# Fitting a nanobody to an archaeal cupin domain

The nanobody covers a patch of strands and loops where threonines and a few hydrophobic side chains lie among many charged ones. This surface belongs to a cupin type-2 domain-containing protein from unclassified Candidatus Bathyarchaeota. All structures and binding changes here are computed predictions, not observations.

Target sequence: MAKIFEVKDASSTTTVGRGTTYRLINEDVGAQRIGVMLIDLEPEMTATGIHYHRKRESAYIVLQGSATLMLNGTEHHLEANRVVFLSPGDRHGIIRTGKEGFRMIEVYSPLDPDRVEVQA

Starting nanobody: QVQLVESGGGLVQAGGSLRLSCAASGYLSSLSAVGWYRQAPGKERELVAGIKQKTDRTYYADSVKGRFTISRDNAKNTVYLQMNSLKPEDTAVYYCAAYDYNYDDPQYWGQGTQVTVSS

Numbering is sequential along each chain and follows no antibody scheme. Every swap is in the nanobody, and each candidate is compared with the parent, the best design so far.

## Tyr101→Arg and Pro106→Leu

These CDR3 swaps leave predicted affinity about the same, and the parent stays. Where Tyr101 only grazes the target, arginine lies against target Thr13 and Thr21 and hydrogen-bonds to Thr21 and the Gly19 backbone. However, it approaches the like charge of target Arg18, and Leu106 loses proline's contact with target Arg115. Gains and losses may cancel.

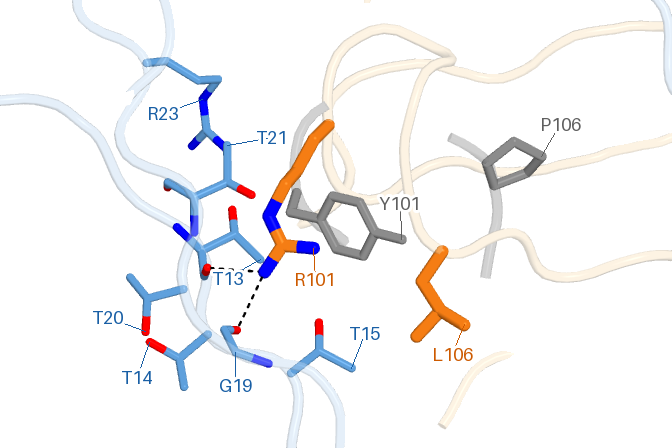
Tyr101→Arg and Pro106→Leu near target Thr13, Gly19 and Thr21, with old side chains gray, new ones orange and target residues blue. Dashes in these pictures mark polar contacts in a single prediction; the text goes by what most predictions agree on, which may be fewer bonds.

## Asp100→Phe

With phenylalanine at this CDR3 position, predicted binding is weaker. Asp100 touches target Thr13 and hydrogen-bonds to Thr15. A bulky ring cannot make that bond, a possible cause, though the candidate has no reliable pose to inspect.

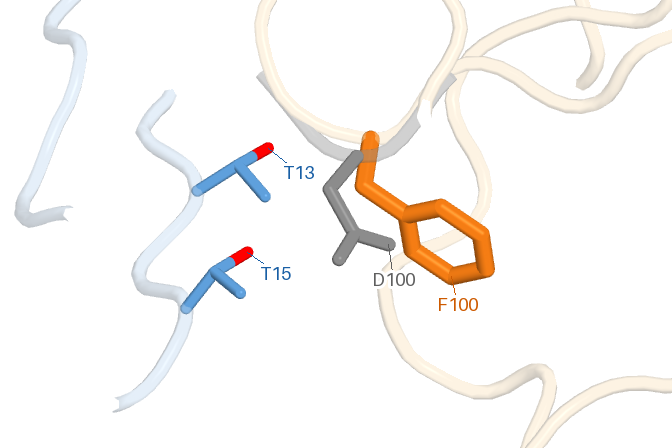
Asp100→Phe beside target Thr13 and Thr15.

## Tyr59→Ile and Tyr101→Asn

This pair sharply decreases predicted affinity. In CDR2, Tyr59 rests against target Asp112 and Pro113 and hydrogen-bonds to the latter's backbone, which isoleucine's side chain cannot do. The candidate's placement is uncertain, and neither swap can be singled out.

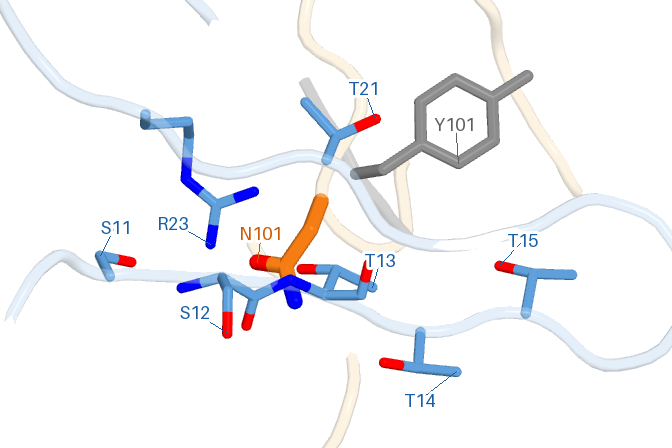
Tyr101→Asn overlaid on the parent's pose, near target Thr13, Thr21 and Arg23.

## Ser32→Leu and Asp104→Asn

Together these swaps are predicted to improve binding, and the candidate becomes the parent. In CDR1, Leu32 reaches target Arg23, whereas serine had no lasting contact. In CDR3, Asn104 trades aspartate's salt bridge with target Arg56 for a hydrogen bond, keeping bonds to target His53 and Arg115. Nanobody Tyr103 also settles against Arg23. Added packing may help, but the swaps' contributions cannot be separated.

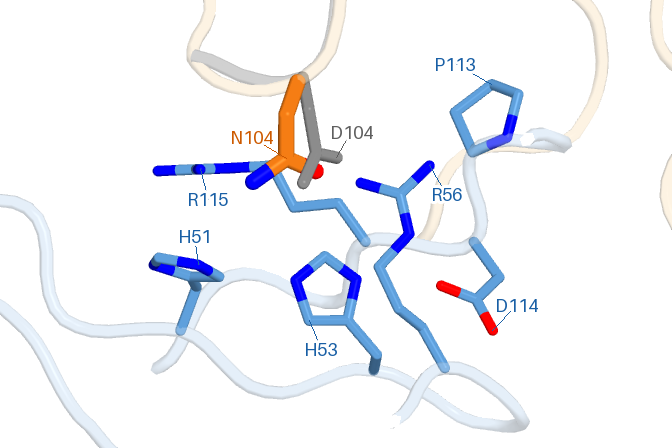
Asp104→Asn among target His53, Arg56 and Arg115.

## Tyr101→Arg and Pro106→Ser

By the model, this candidate is much less likely to bind, and it has no dependable pose. In the new parent, Tyr101 lies against target Thr13 and Arg18 and hydrogen-bonds to Arg18, while Pro106 still meets target Arg115. Arg101 was tolerated earlier, so the changed parent or the serine may account for the difference.

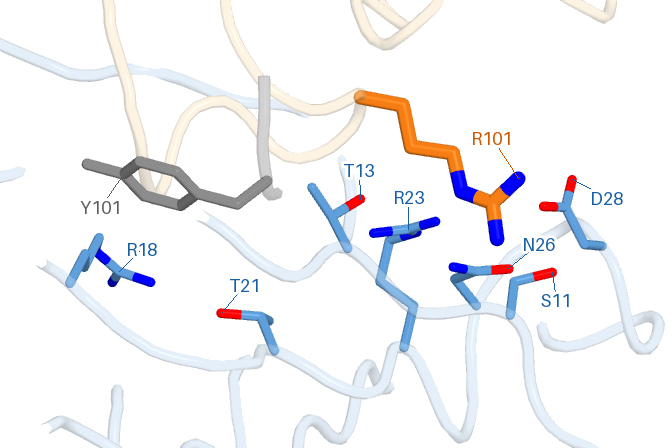
Tyr101→Arg overlaid on the parent's pose, near target Thr13, Arg18 and Arg23.

## Lys52→Arg

Predicted binding is far weaker after this CDR2 swap. Lys52 forms a salt bridge with target Glu27, and arginine preserves the charge. With no trustworthy pose for the candidate, the contacts do not explain the loss.

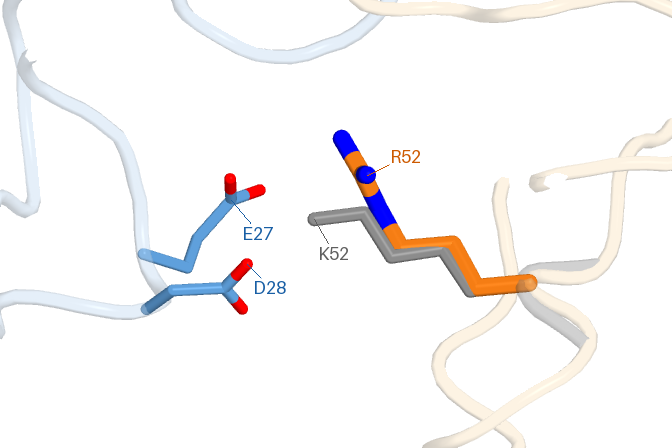
Lys52→Arg overlaid on the parent's pose, beside target Glu27 and Asp28.

## Lys52→Arg, Thr58→Lys and Tyr101→Trp

Predicted affinity increases, and all three swaps carry forward. Trp101 keeps tyrosine's contacts with target Thr13, Arg18 and Arg23, spreads across Gly19, Thr20 and Thr21, and reaches hydrophobic Ile39 and Leu41. It also hydrogen-bonds to the backbone of Thr13 and Gly19.

Arg52 now bridges to target Asp28 as well as Glu27, while CDR2 position 58 makes no lasting contact before or after. Since Arg52 alone was predicted to impair binding, its effect evidently depends on the accompanying swaps.

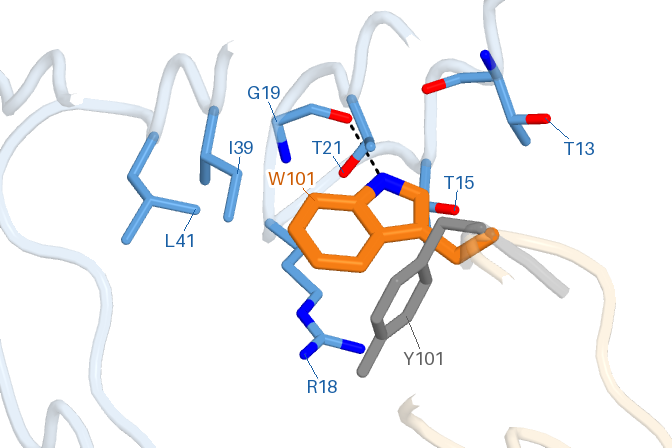
Tyr101→Trp among target Thr13, Arg18, Thr21, Ile39 and Leu41.

## Tyr59→Arg, Tyr103→Trp and Gln107→Leu

This combination is predicted to impair binding severely and yields no reliable pose. It replaces Tyr59 against target Asp112 and Pro113, enlarges the ring against target Arg23, and removes the CDR3 amide that hydrogen-bonds to target Thr15. Any of these could contribute.

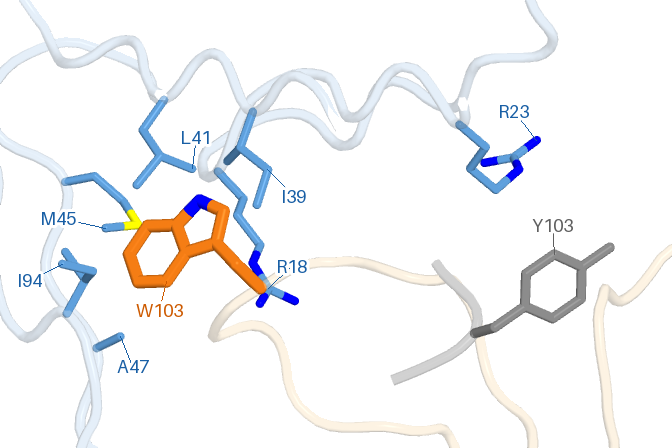
Tyr103→Trp overlaid on the parent's pose, with target Arg18, Arg23 and Ile39.

## Arg52→Tyr, Arg57→Ala and Pro106→Ala

Here predicted affinity decreases steeply, leaving the placement uncertain. The parent's CDR2 arginines pair with target Glu27, Asp28 and Asp112, and neutral replacements cannot form those salt bridges. That is a plausible cause, although the proline against target Arg115 is lost too.

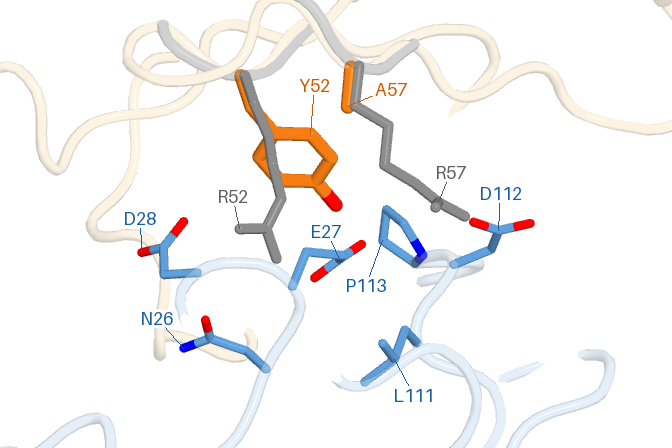
Arg52→Tyr and Arg57→Ala overlaid on the parent's pose, near target Glu27, Asp28 and Asp112.

## Gln107→Asp

This swap makes predicted binding stronger and gives a new parent. Glutamine's hydrogen bond to target Thr15 gives way to a salt bridge with target Arg18, which already pairs with nanobody Asp105. Nanobody Asn102 also gains contact with target Thr21. The swap stands alone, so the gain is its own, probably because negative charge suits this basic patch.

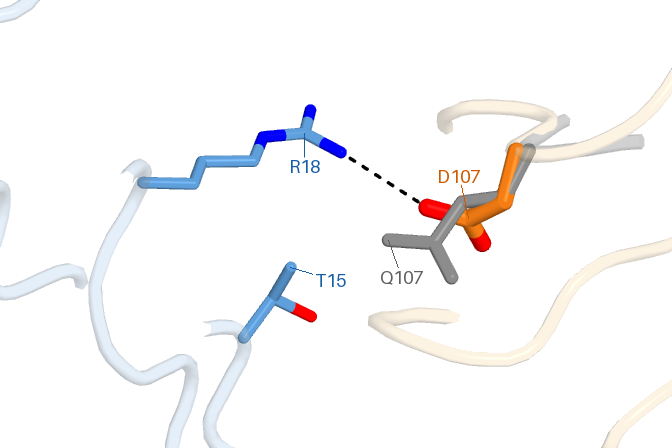
Gln107→Asp beside target Thr15 and Arg18.

## Arg57→Lys, Tyr103→Leu and Pro106→Leu

The model finds this candidate far less likely to bind and cannot place it reliably. Lysine keeps the charge that Arg57 offers target Glu27 and Asp112, but has shorter reach. The leucines replace rings resting against target Arg23 and Arg115. Shape may matter at any of these sites.

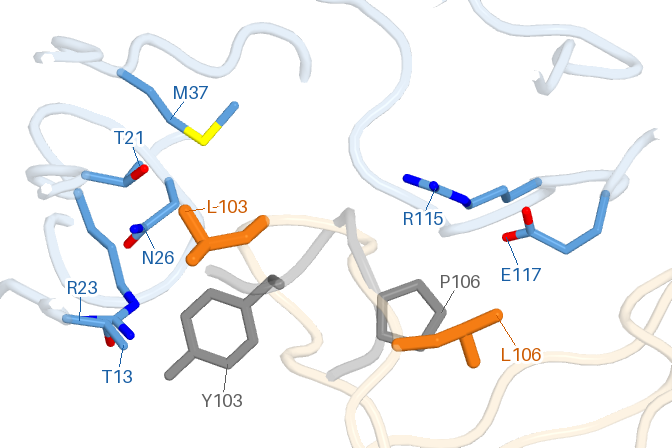
Tyr103→Leu and Pro106→Leu near target Arg23 and Arg115.

## Asp100→Ser and Tyr103→Arg

A large decrease in predicted affinity follows these swaps. Ser100 keeps the parent's backbone hydrogen bond to target Thr13. Arg103 gains a salt bridge with target Asp28, but puts positive charge beside target Arg23, where tyrosine had rested. Nanobody Arg52 loses its own bridge to Asp28, and Asp107 its bridge to target Arg18. The new pairing seems to cost more than it brings.

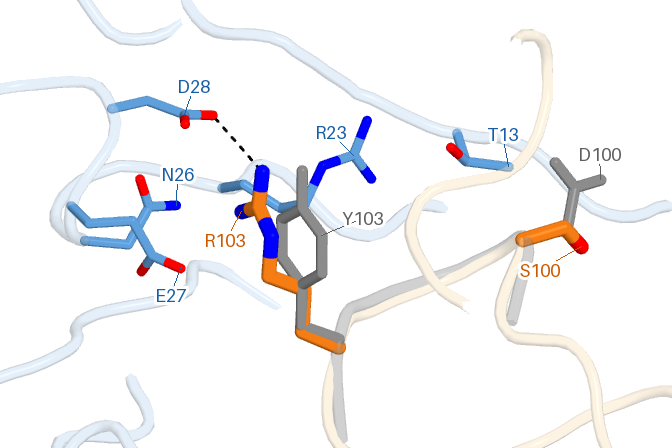
Asp100→Ser and Tyr103→Arg with target Thr13, Arg23 and Asp28.

## Leu32→Phe and Arg57→Thr

Predicted binding is much weaker with this pair. Phe32 meets target Arg23 as leucine does, although nanobody Tyr103 loses that contact. Short, neutral Thr57 merely brushes target Glu27, giving up the salt bridges to it and Asp112. The lost charge is the likelier cause, though it is not tested alone.

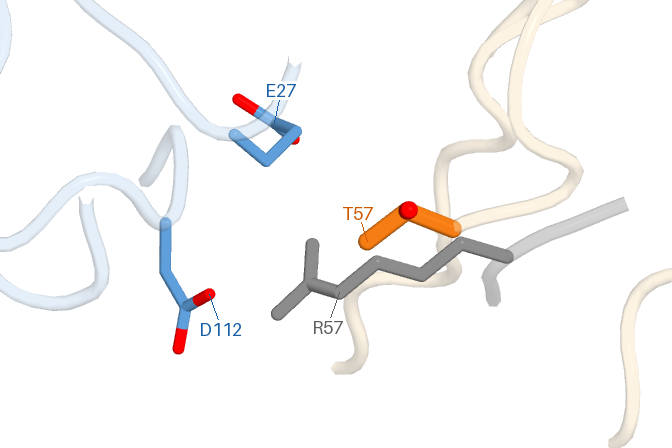
Arg57→Thr beside target Glu27 and Asp112.

## Trp101→Leu and Asp105→Tyr

These CDR3 swaps are predicted to impair binding greatly, and no dependable pose emerges. Leucine lacks the broad ring that spans target Thr13 to Leu41, and tyrosine lacks the charge that pairs with target Arg18 and Arg115. Either loss could be enough.

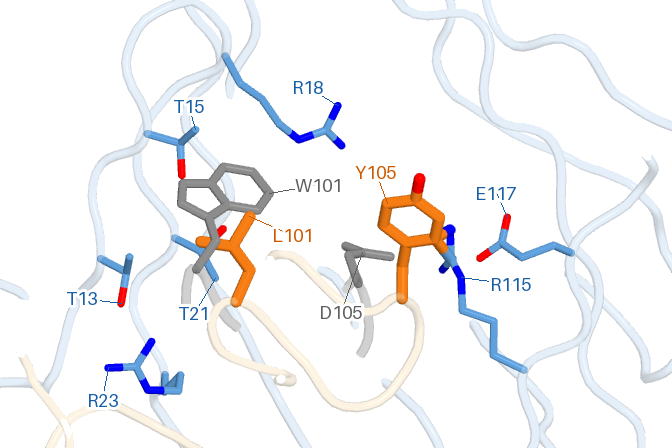
Trp101→Leu and Asp105→Tyr near target Thr13, Arg18, Thr21 and Arg115.

## Tyr103→Trp and Asn104→Ser

This candidate is also much less likely to bind, by the model. Trp103 leaves target Arg23 and only skims Pro113. Ser104 keeps the backbone hydrogen bond to target Arg115, but loses asparagine's bond to Arg56 and contact with Tyr108. One side chain may be too large and the other too short.

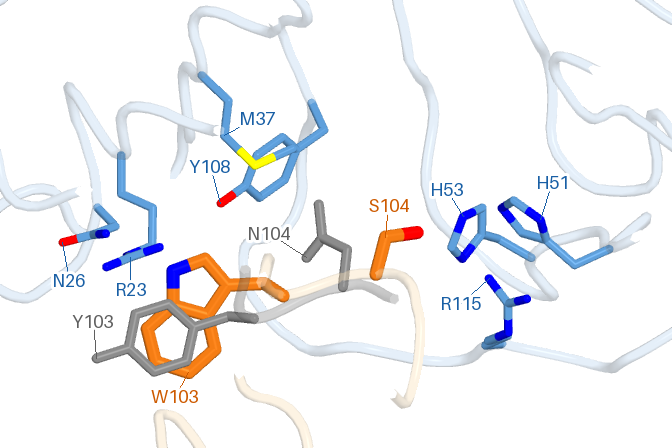
Tyr103→Trp and Asn104→Ser with target Arg23, Tyr108 and Arg115.

## Asp105→Arg

Reversing this charge decreases predicted affinity drastically. Asp105 forms salt bridges with target Arg18 and Arg115, and arginine would face like charges in both. Repulsion is a reasonable inference, though the candidate's pose is too uncertain to confirm it.

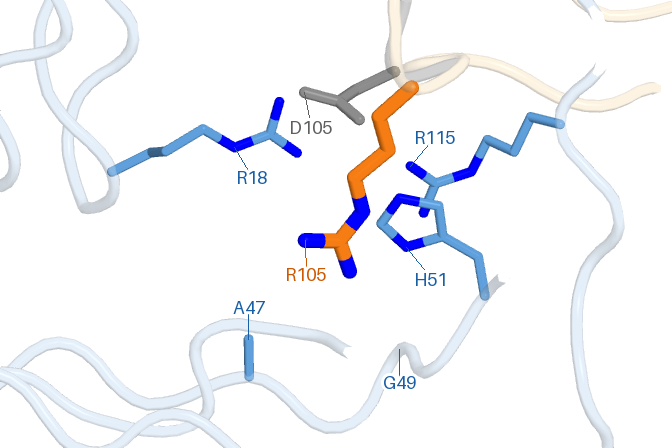
Asp105→Arg with target Arg18 and Arg115.

## Tyr59→Ile and Pro106→Glu

Together these make predicted binding far weaker, with no reliable placement. They remove the rings lying against target Pro113 and Arg115, respectively. Glutamate might be expected to suit an arginine, but any such benefit fails to offset the other changes.

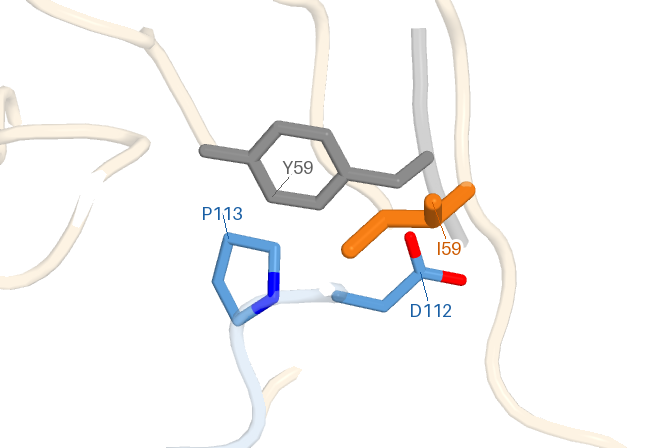
Tyr59→Ile beside target Asp112 and Pro113.

## Trp101→Tyr

Restoring tyrosine is predicted to impair binding heavily. It still covers target Arg18 through Thr21 and hydrogen-bonds to Thr21, but loses Thr13, Ile39, Leu41 and the bond to the Gly19 backbone. This lone swap shows that the parent depends on tryptophan, probably for its larger surface and ring NH.

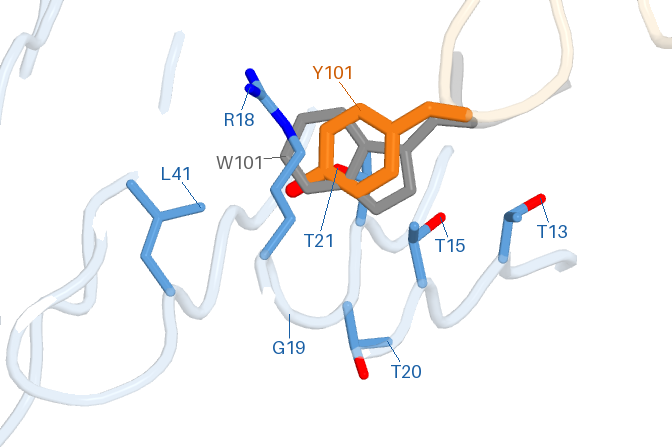
Trp101→Tyr among target Thr13, Arg18, Thr21 and Leu41.

## What the target asks of a binder

The best design carries Ser32→Leu, Lys52→Arg, Thr58→Lys, Tyr101→Trp, Asp104→Asn and Gln107→Asp. Its predicted binding is far stronger than the starting nanobody's, and its interface is modelled with confidence.

Final nanobody: QVQLVESGGGLVQAGGSLRLSCAASGYLSSLLAVGWYRQAPGKERELVAGIRQKTDRKYYADSVKGRFTISRDNAKNTVYLQMNSLKPEDTAVYYCAAYDWNYNDPDYWGQGTQVTVSS

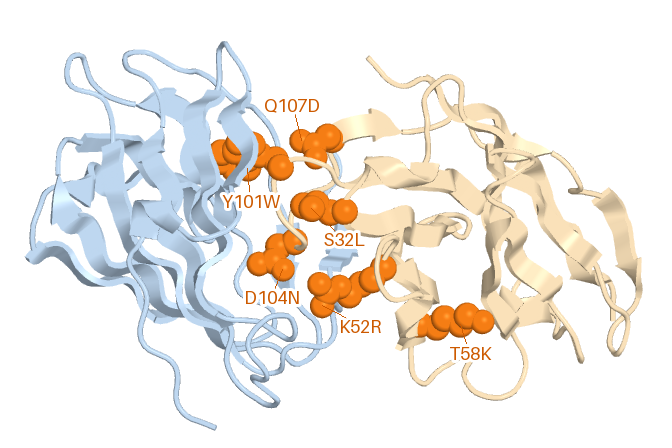
The final complex, with the target pale blue, the nanobody pale orange and side chains that differ from the start as orange spheres.

The predictions favor tryptophan at 101, reaching target Ile39 and Leu41, and aspartates at 105 and 107, facing the basic patch of target Arg18 and Arg115. Lone swaps support each choice.

Combined swaps suggest, less firmly, positive charge at 52 and 57 for target Glu27, Asp28 and Asp112, with Arg52 favored only alongside Lys58 and Trp101. They also favor Leu32 and Tyr103 against target Arg23, Tyr59 against Pro113, Asn104 near Arg56, and Pro106 against Arg115. Framework Glu44, Glu46 and Asp62 pair with target Arg91, Arg54 and Lys55, while Arg45 and Leu47 make backbone bonds to the target's Arg115–Glu117 strand; none of these is varied.

The predictions argue against positive charge at 105 and probably 103, phenylalanine at 100, a smaller side chain at 101, and stripping the charge from CDR2.